The target is a bacterial thymidylate synthase.

Target sequence: MQGNATLREVIQILFSNNVVIGTDINDAWRNVLWCIARNGYSYVIEKGSYENEVRKQVDKLMVVIEEPGKRPLAPFMPGGSGIPAPATEESIHQYFKEYIMGIEDDRSDKEDYKYSDFIMTQIDDVIKCLKVSNGNTNQACITIGNEFSTKLKDPPCLKVIDFKVVNKKLNCSVYFRSWDIFAAFPVNIGGLQLLKEYVLLHLDNIEDGNIFAYSAGAHIYEMYFDIVNMLNVDKIKI

Starting minibinder: DDDEQEKVNKALEKMYEFLLKRFKDDPEIQDELKEQWDRNGGDPRKFFEKFWKDMGKHPSLFRKILKPI

Structure prediction before any mutation:
Amino acid sequence: MQGNATLREVIQILFSNNVVIGTDINDAWRNVLWCIARNGYSYVIEKGSYENEVRKQVDKLMVVIEEPGKRPLAPFMPGGSGIPAPATEESIHQYFKEYIMGIEDDRSDKEDYKYSDFIMTQIDDVIKCLKVSNGNTNQACITIGNEFSTKLKDPPCLKVIDFKVVNKKLNCSVYFRSWDIFAAFPVNIGGLQLLKEYVLLHLDNIEDGNIFAYSAGAHIYEMYFDIVNMLNVDKIKI
Amino acid sequence: DDDEQEKVNKALEKMYEFLLKRFKDDPEIQDELKEQWDRNGGDPRKFFEKFWKDMGKHPSLFRKILKPI
């Protein structure tokens, strides 16, 4: 911290810049794009396939999505713009089926892992935990990865899925160590909402709740800058 | 409006160029991207509409092509 900044000044910088609230998934997506455009730091990627591409990033993103179950789950693109959406209802449901639940997954692509490798070995115990506790538990938590994951070429971006029942609503908290907001956020959050709804089907007298997402590396790639600017997100140029 | 549509087309063409650059050392993926571009008549909106649909059908391909290093 430079100079003699007061505690109040520090708190305003930390909290005013990186906390986002959205009414539904699409609203949250747009507000996060704006947050990164306004408050992000930029750097040039120095090596690999992304060499010389700029990435704009925030390192402490907190997002509350108040009603993530509102349909449609997919993002709205401005009418008549001709900008293709990075996700559709169909693509979100396919992501949920194959990558989250592991249904009809033939593994022809030979990935080191899919999220379903971790989710589907834990989900039944999580549901049981919520049922036997009447939702009064802090143990209903899914871990994506293990102690060897950091050694992988492409470690999991999603690391934690946590469920809580609060005031008869099923809330979900998730953590992304790295997060492509333009291209991945819509399908990730849409799929996680469907997973939450799958869990909800096993609970009695519990309603759908919110999603909280934390990311230590939420970003927009230069590839998307012109499109993000055209979405007219708070008219701040990225 | 024609000016707005041209801006969208140019932005999407730039996105396509970023994809080709990302795979400059992978000729199989480069050839596939170029083939899909040609099959869509060089129309950047049609290319990316299909591109996002294909990524949605194959989430593992999504991770391979679009995830950060």

All structures and binding outcomes here are computed predictions, and none has been checked by experiment.

The first variant, R45D with F48V, ranks far worse than the starting design. Binder R45 lies against target G82, which aspartate only grazes. Valine still meets target P84, but with less surface than phenylalanine. Either change could loosen the hold on this loop.

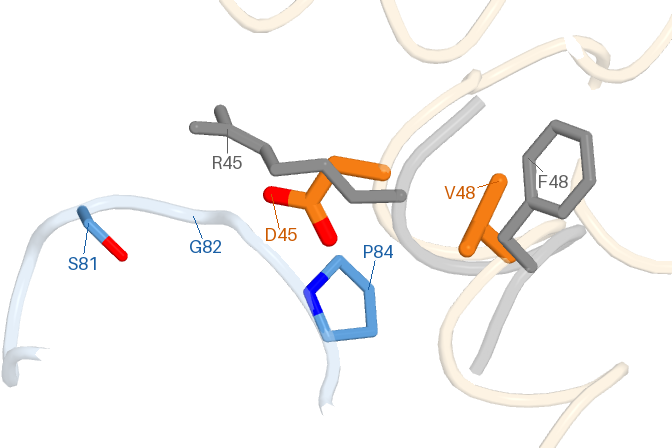
R45D and F48V by target S81, G82 and P84, with old side chains gray, new ones orange and target residues blue. The close-ups each come from a single predicted structure, whose polar contacts are dashed; the text goes by what most predictions agree on, which may be fewer bonds.

E49D with L66Y is predicted to diminish binding. The shorter aspartate hardly reaches target P84, where binder E49 rests. Binder L66 makes a backbone hydrogen bond to target Y50, whereas the tyrosine finds no steady partner.

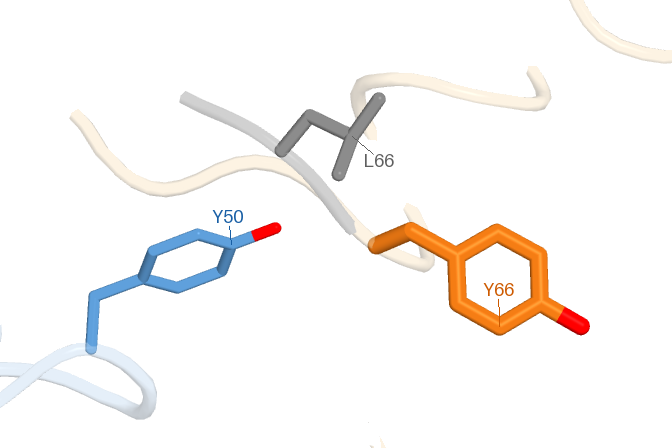
L66Y by target Y50, with the old binder overlaid on the new pose.

With A11M and K57R, predicted affinity decreases sharply. Binder A11 sits against target I227 and M230; methionine adds D226, while the arginine settles against target Q94. The pose shifts and binder L12 and M15 leave target I227, suggesting that methionine is too bulky here.

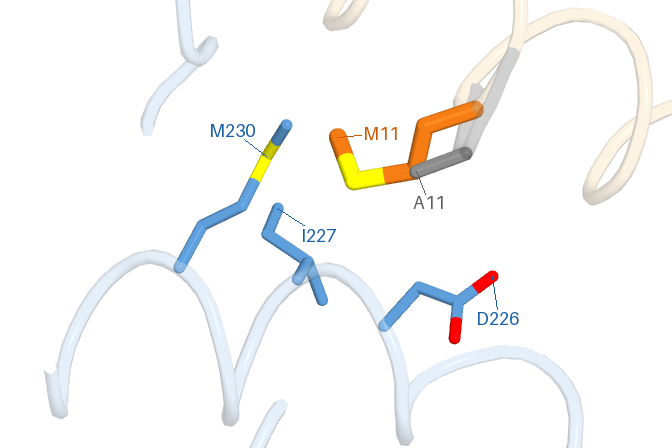
A11M by target D226, I227 and M230.

K24H with K67S is inferior by the score. Histidine gains contact with target S49, but serine gives up binder K67's backbone hydrogen bond to target Y50 and its packing against D154 and C157. Serine may be too short for this site.

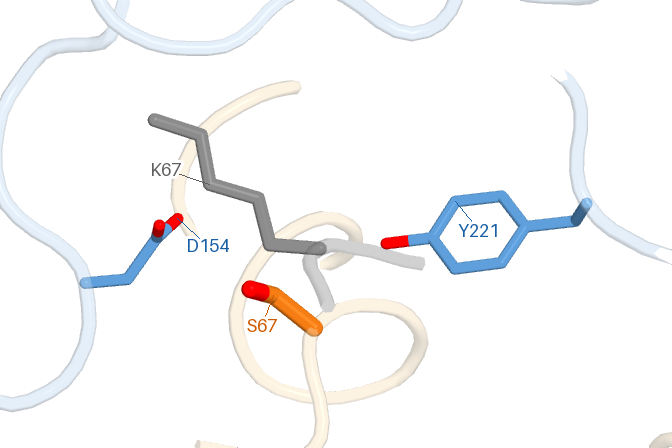
K67S by target D154 and Y221, with the old binder overlaid on the new pose.

K21Q with E49P leaves predicted binding about the same. Binder K21 only brushes target S49, E51 and N52, so glutamine has little to lose. Proline keeps the contact with target P84, which apparently needs no negative charge.

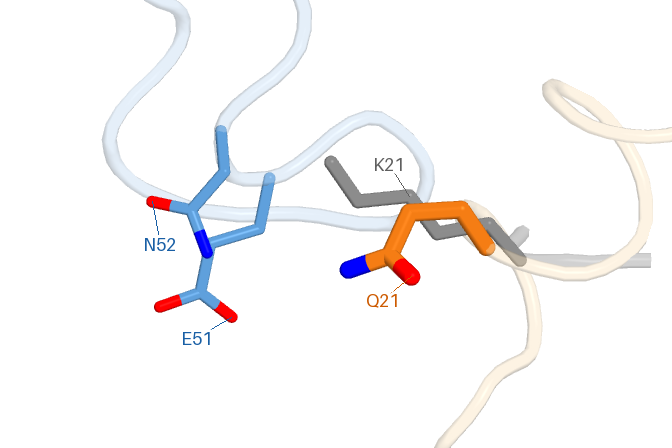
K21Q by target E51 and N52.

F18Y with L19Y is predicted to destabilize the complex. Binder Y19 keeps leucine's contact with target M223 and adds a hydrogen bond to Y224. Binder Y18 holds target E53 and M223 but loses E222 as the pose shifts. The added hydroxyls may fit poorly around the nonpolar methionine.

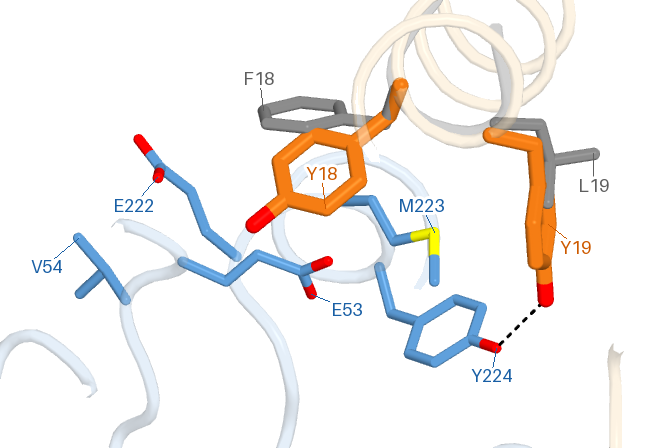
F18Y and L19Y by target E53, E222, M223 and Y224.

V8A with R22V ranks much worse. Alanine still touches target I83, though with less bulk. Valine stays against target Y50 and gains a backbone hydrogen bond to S49, but cannot replace binder R22's salt bridge to target E53 or its hydrogen bond to Y50. Binder A11 and L12 also leave target I227.

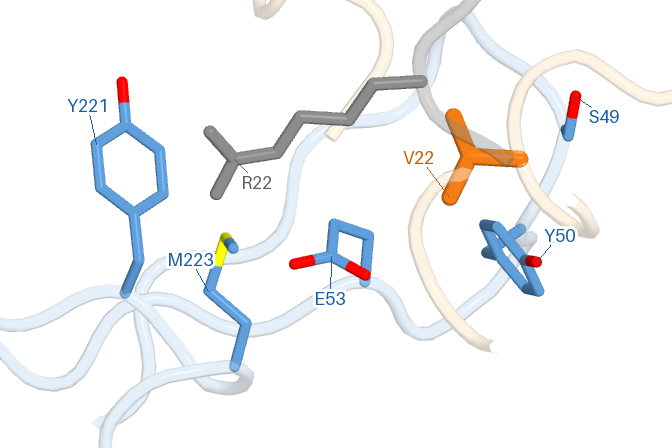
R22V by target S49, Y50 and E53.

G56F with L66M is predicted to boost binding, and both changes are carried forward. Binder G56 scarcely meets the target, whereas phenylalanine lies against target Q94, Y95 and V187. Methionine loses the backbone hydrogen bond to target Y50 and only grazes A183. The newly covered nonpolar surface is the likelier source of the gain, though neither change is tested alone.

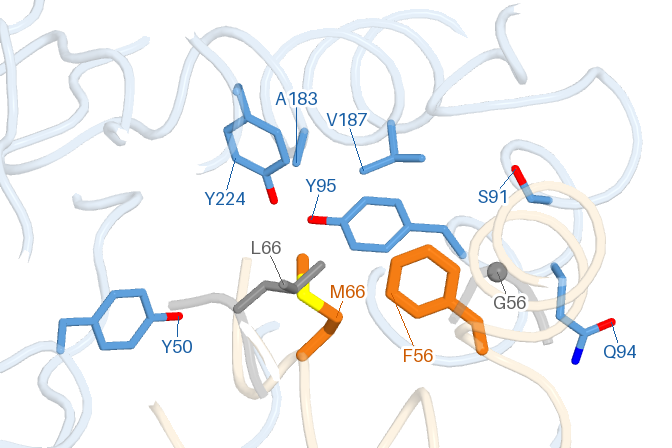
G56F and L66M by target Y50, Q94, Y95, A183 and V187.

Against the new best design so far, Q5S with F62R makes little difference to the score. Binder position 5 loses only a faint touch on target G80. F62 has no steady partner in this binder, while arginine reaches target Y99 and forms salt bridges with D106 and E111. The like charge of nearby target K114 may offset these.

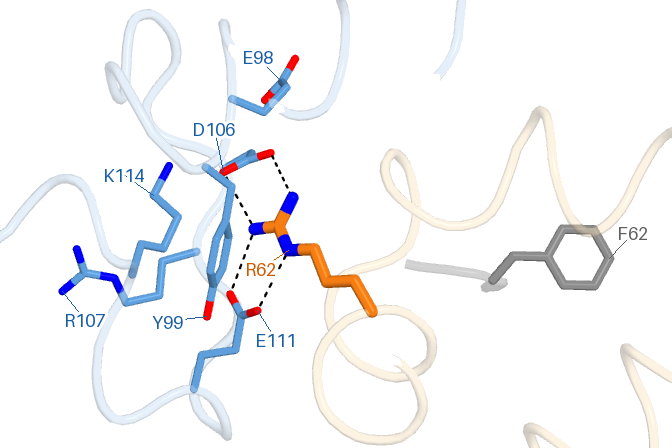
F62R by target Y99, D106, E111 and K114, with the old binder overlaid on the new pose.

Q5Y with F48S is predicted to diminish binding greatly. Tyrosine finds no steady contact, serine nearly loses target P84, and binder A11 and M15 come away from target I227. Both variants that shrink binder F48 fare badly, which suggests that its large ring matters.

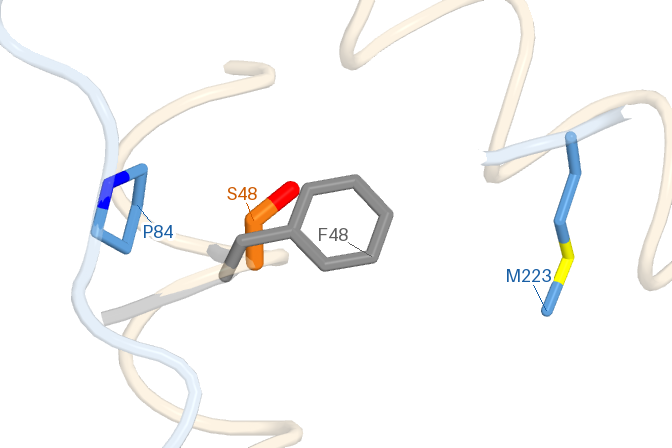
F48S by target P84 and M223.

Predicted affinity holds roughly steady with R45K and P68E. Lysine preserves arginine's contact with target G82. Glutamate trades proline's contact with target Y99 for packing near C157 and hydrogen bonds to H219 and Y221, but also approaches D180, whose like charge may cancel the benefit.

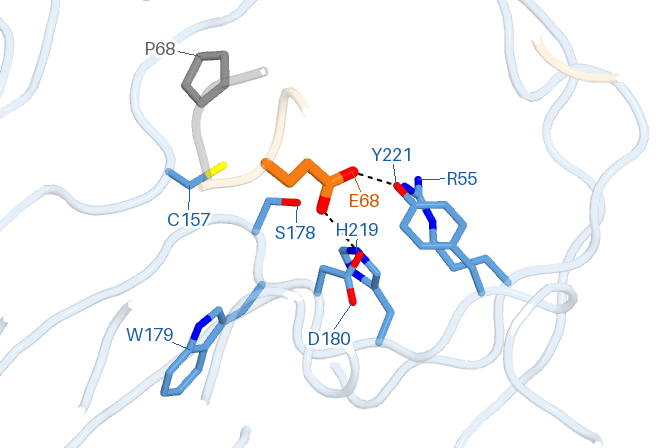
P68E by target C157, D180, H219 and Y221, with the old binder overlaid on the new pose.

R22K with K67Y ranks worse. Binder K67 by now only skims target D154, while tyrosine lies along target K110, E111 and Y113 and hydrogen-bonds to the backbone of D112 and Y113. Binder K22 stays beside target Y50 but loses the hydrogen bond to it and the E53 salt bridge, which may outweigh those gains.

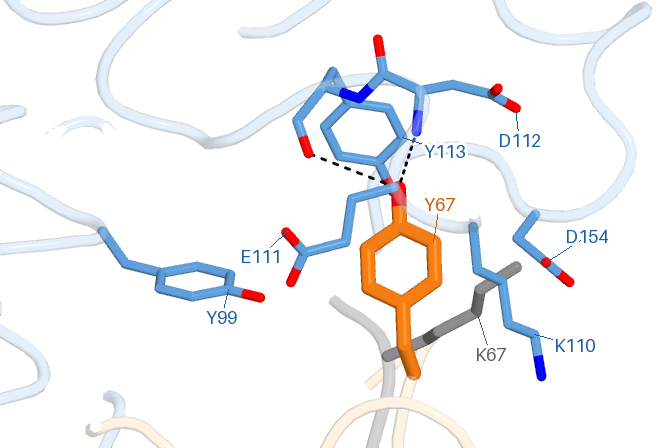
K67Y by target K110, E111, D112 and Y113.

Pairing F18Y with R22K also lowers predicted affinity. The tyrosine again loses target E222. The lysine hydrogen-bonds to the backbone of target S49 but again misses E53, hinting that arginine's reach and broad charged group matter more than charge alone.

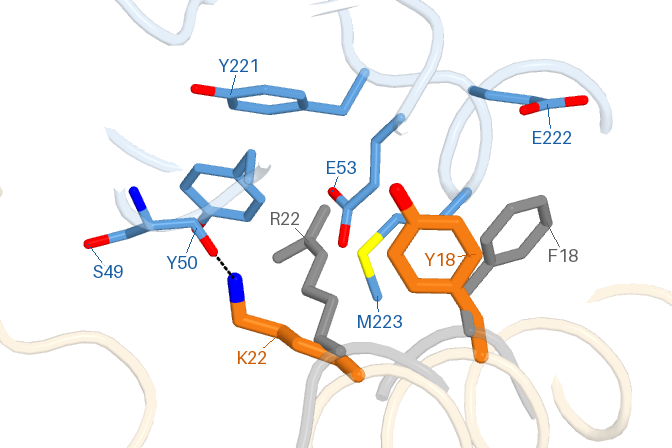
R22K and F18Y by target S49, Y50, E53, E222 and M223.

A11M with F56E is predicted to destabilize the complex severely. Methionine once more reaches target D226 as binder L12 and M15 leave target I227. Glutamate keeps target V187 and hydrogen-bonds to S91, but loses the ring's contacts with Q94 and Y95. Both crowding and a charge on a nonpolar patch could contribute.

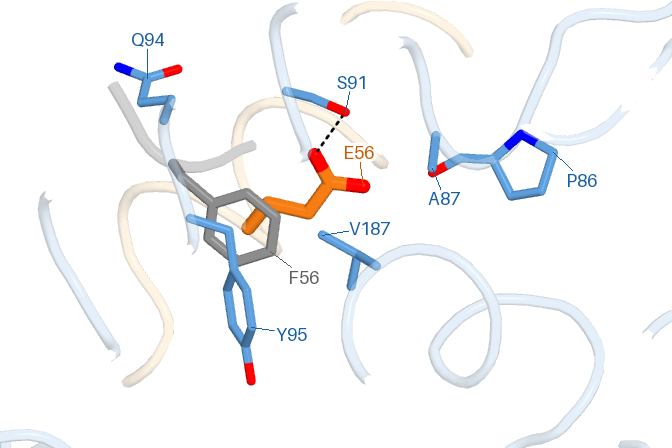
F56E by target S91, Q94, Y95 and V187.

L12N with W52Y is far inferior by the score, and the binder can no longer be placed reliably. Binder L12 normally touches target P84 and I227, and binder W52 spans target P84, A85, P86, A183 and Y224. A polar side chain and a smaller ring probably undermine this hydrophobic core, though there are no trustworthy new contacts to inspect.

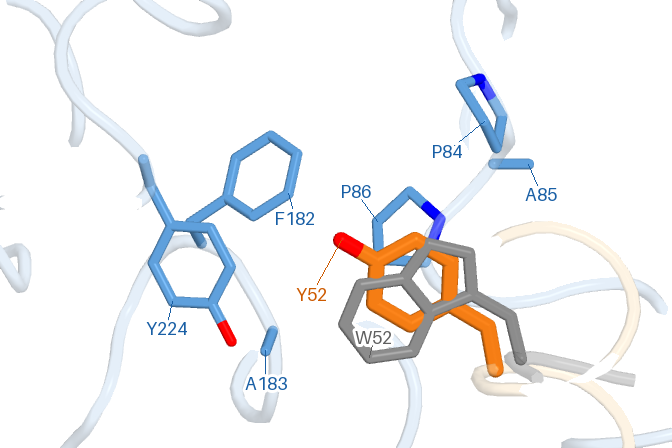
W52Y by target P84, A85, P86, A183 and Y224.

With D26E and K67H, predicted affinity increases, and both changes are kept. Neither acid at binder position 26 has a steady target contact. Histidine replaces lysine's faint touch on target D154 by nestling among Y99, Y113 and Y115, with hydrogen bonds to Y99 and Y113. A compact polar ring seems to suit these tyrosines. The pose also shifts, giving binder K24 a salt bridge to target E51.

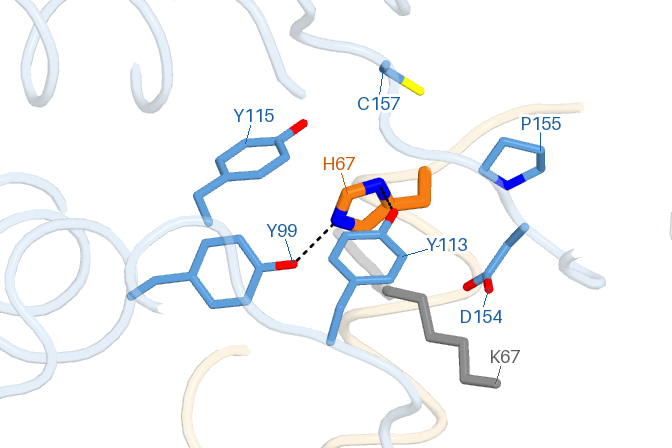
K67H by target Y99, Y113 and Y115, with the old binder overlaid on the new pose.

K53R with H67P ranks worse than this best design so far. At binder position 53, arginine only brushes target T88, E90 and S91, where lysine has no steady contact. Proline, whose side chain cannot hydrogen-bond, abandons the tyrosine cluster and merely grazes target Y50, which plausibly explains the decline.

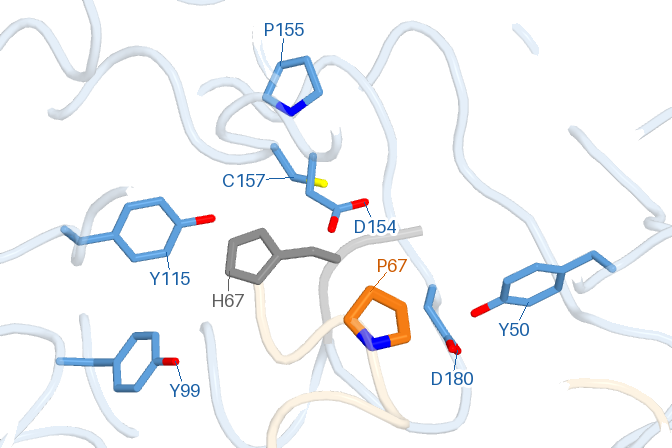
H67P by target Y50, Y99 and Y115.

The best design overall carries D26E, G56F, L66M and K67H, and ranks far better than the start, with a confidently predicted interface.

Final sequence: DDDEQEKVNKALEKMYEFLLKRFKDEPEIQDELKEQWDRNGGDPRKFFEKFWKDMFKHPSLFRKIMHPI

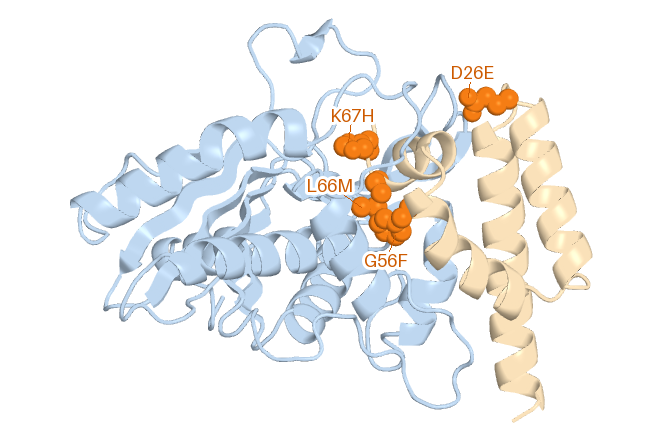
The final complex, with the target pale blue, the binder pale orange and side chains that differ from the start as orange spheres.

The predictions favor a hydrophobic core over the target's I83–P86 loop and its M223–M230 helix. Binder V8, L12, F48 and W52 cover the loop, while M15, F18 and L19 meet target M223 and a small A11 fits against target I227 and M230. Around this core, binder R22 pairs with target E53, and binder K14 and R63, never varied, pair with target D226 and with E111 and D154, respectively. Binder position 45 appears to accept either arginine or lysine.

The favored additions are a nonpolar ring at binder position 56, against target Y95 and V187, and histidine at 67, among target Y99, Y113 and Y115. Binder M66 ends up against target A184 and V187.

Since the changes come in pairs, individual blame is inferred, but the predictions argue against enlarging binder A11, shrinking F48 or W52, making L12 or F56 polar, adding a hydroxyl to F18 and replacing R22. New hydrogen bonds or salt bridges bring no evident predicted gain when they sit beside a like charge or come at the cost of established packing.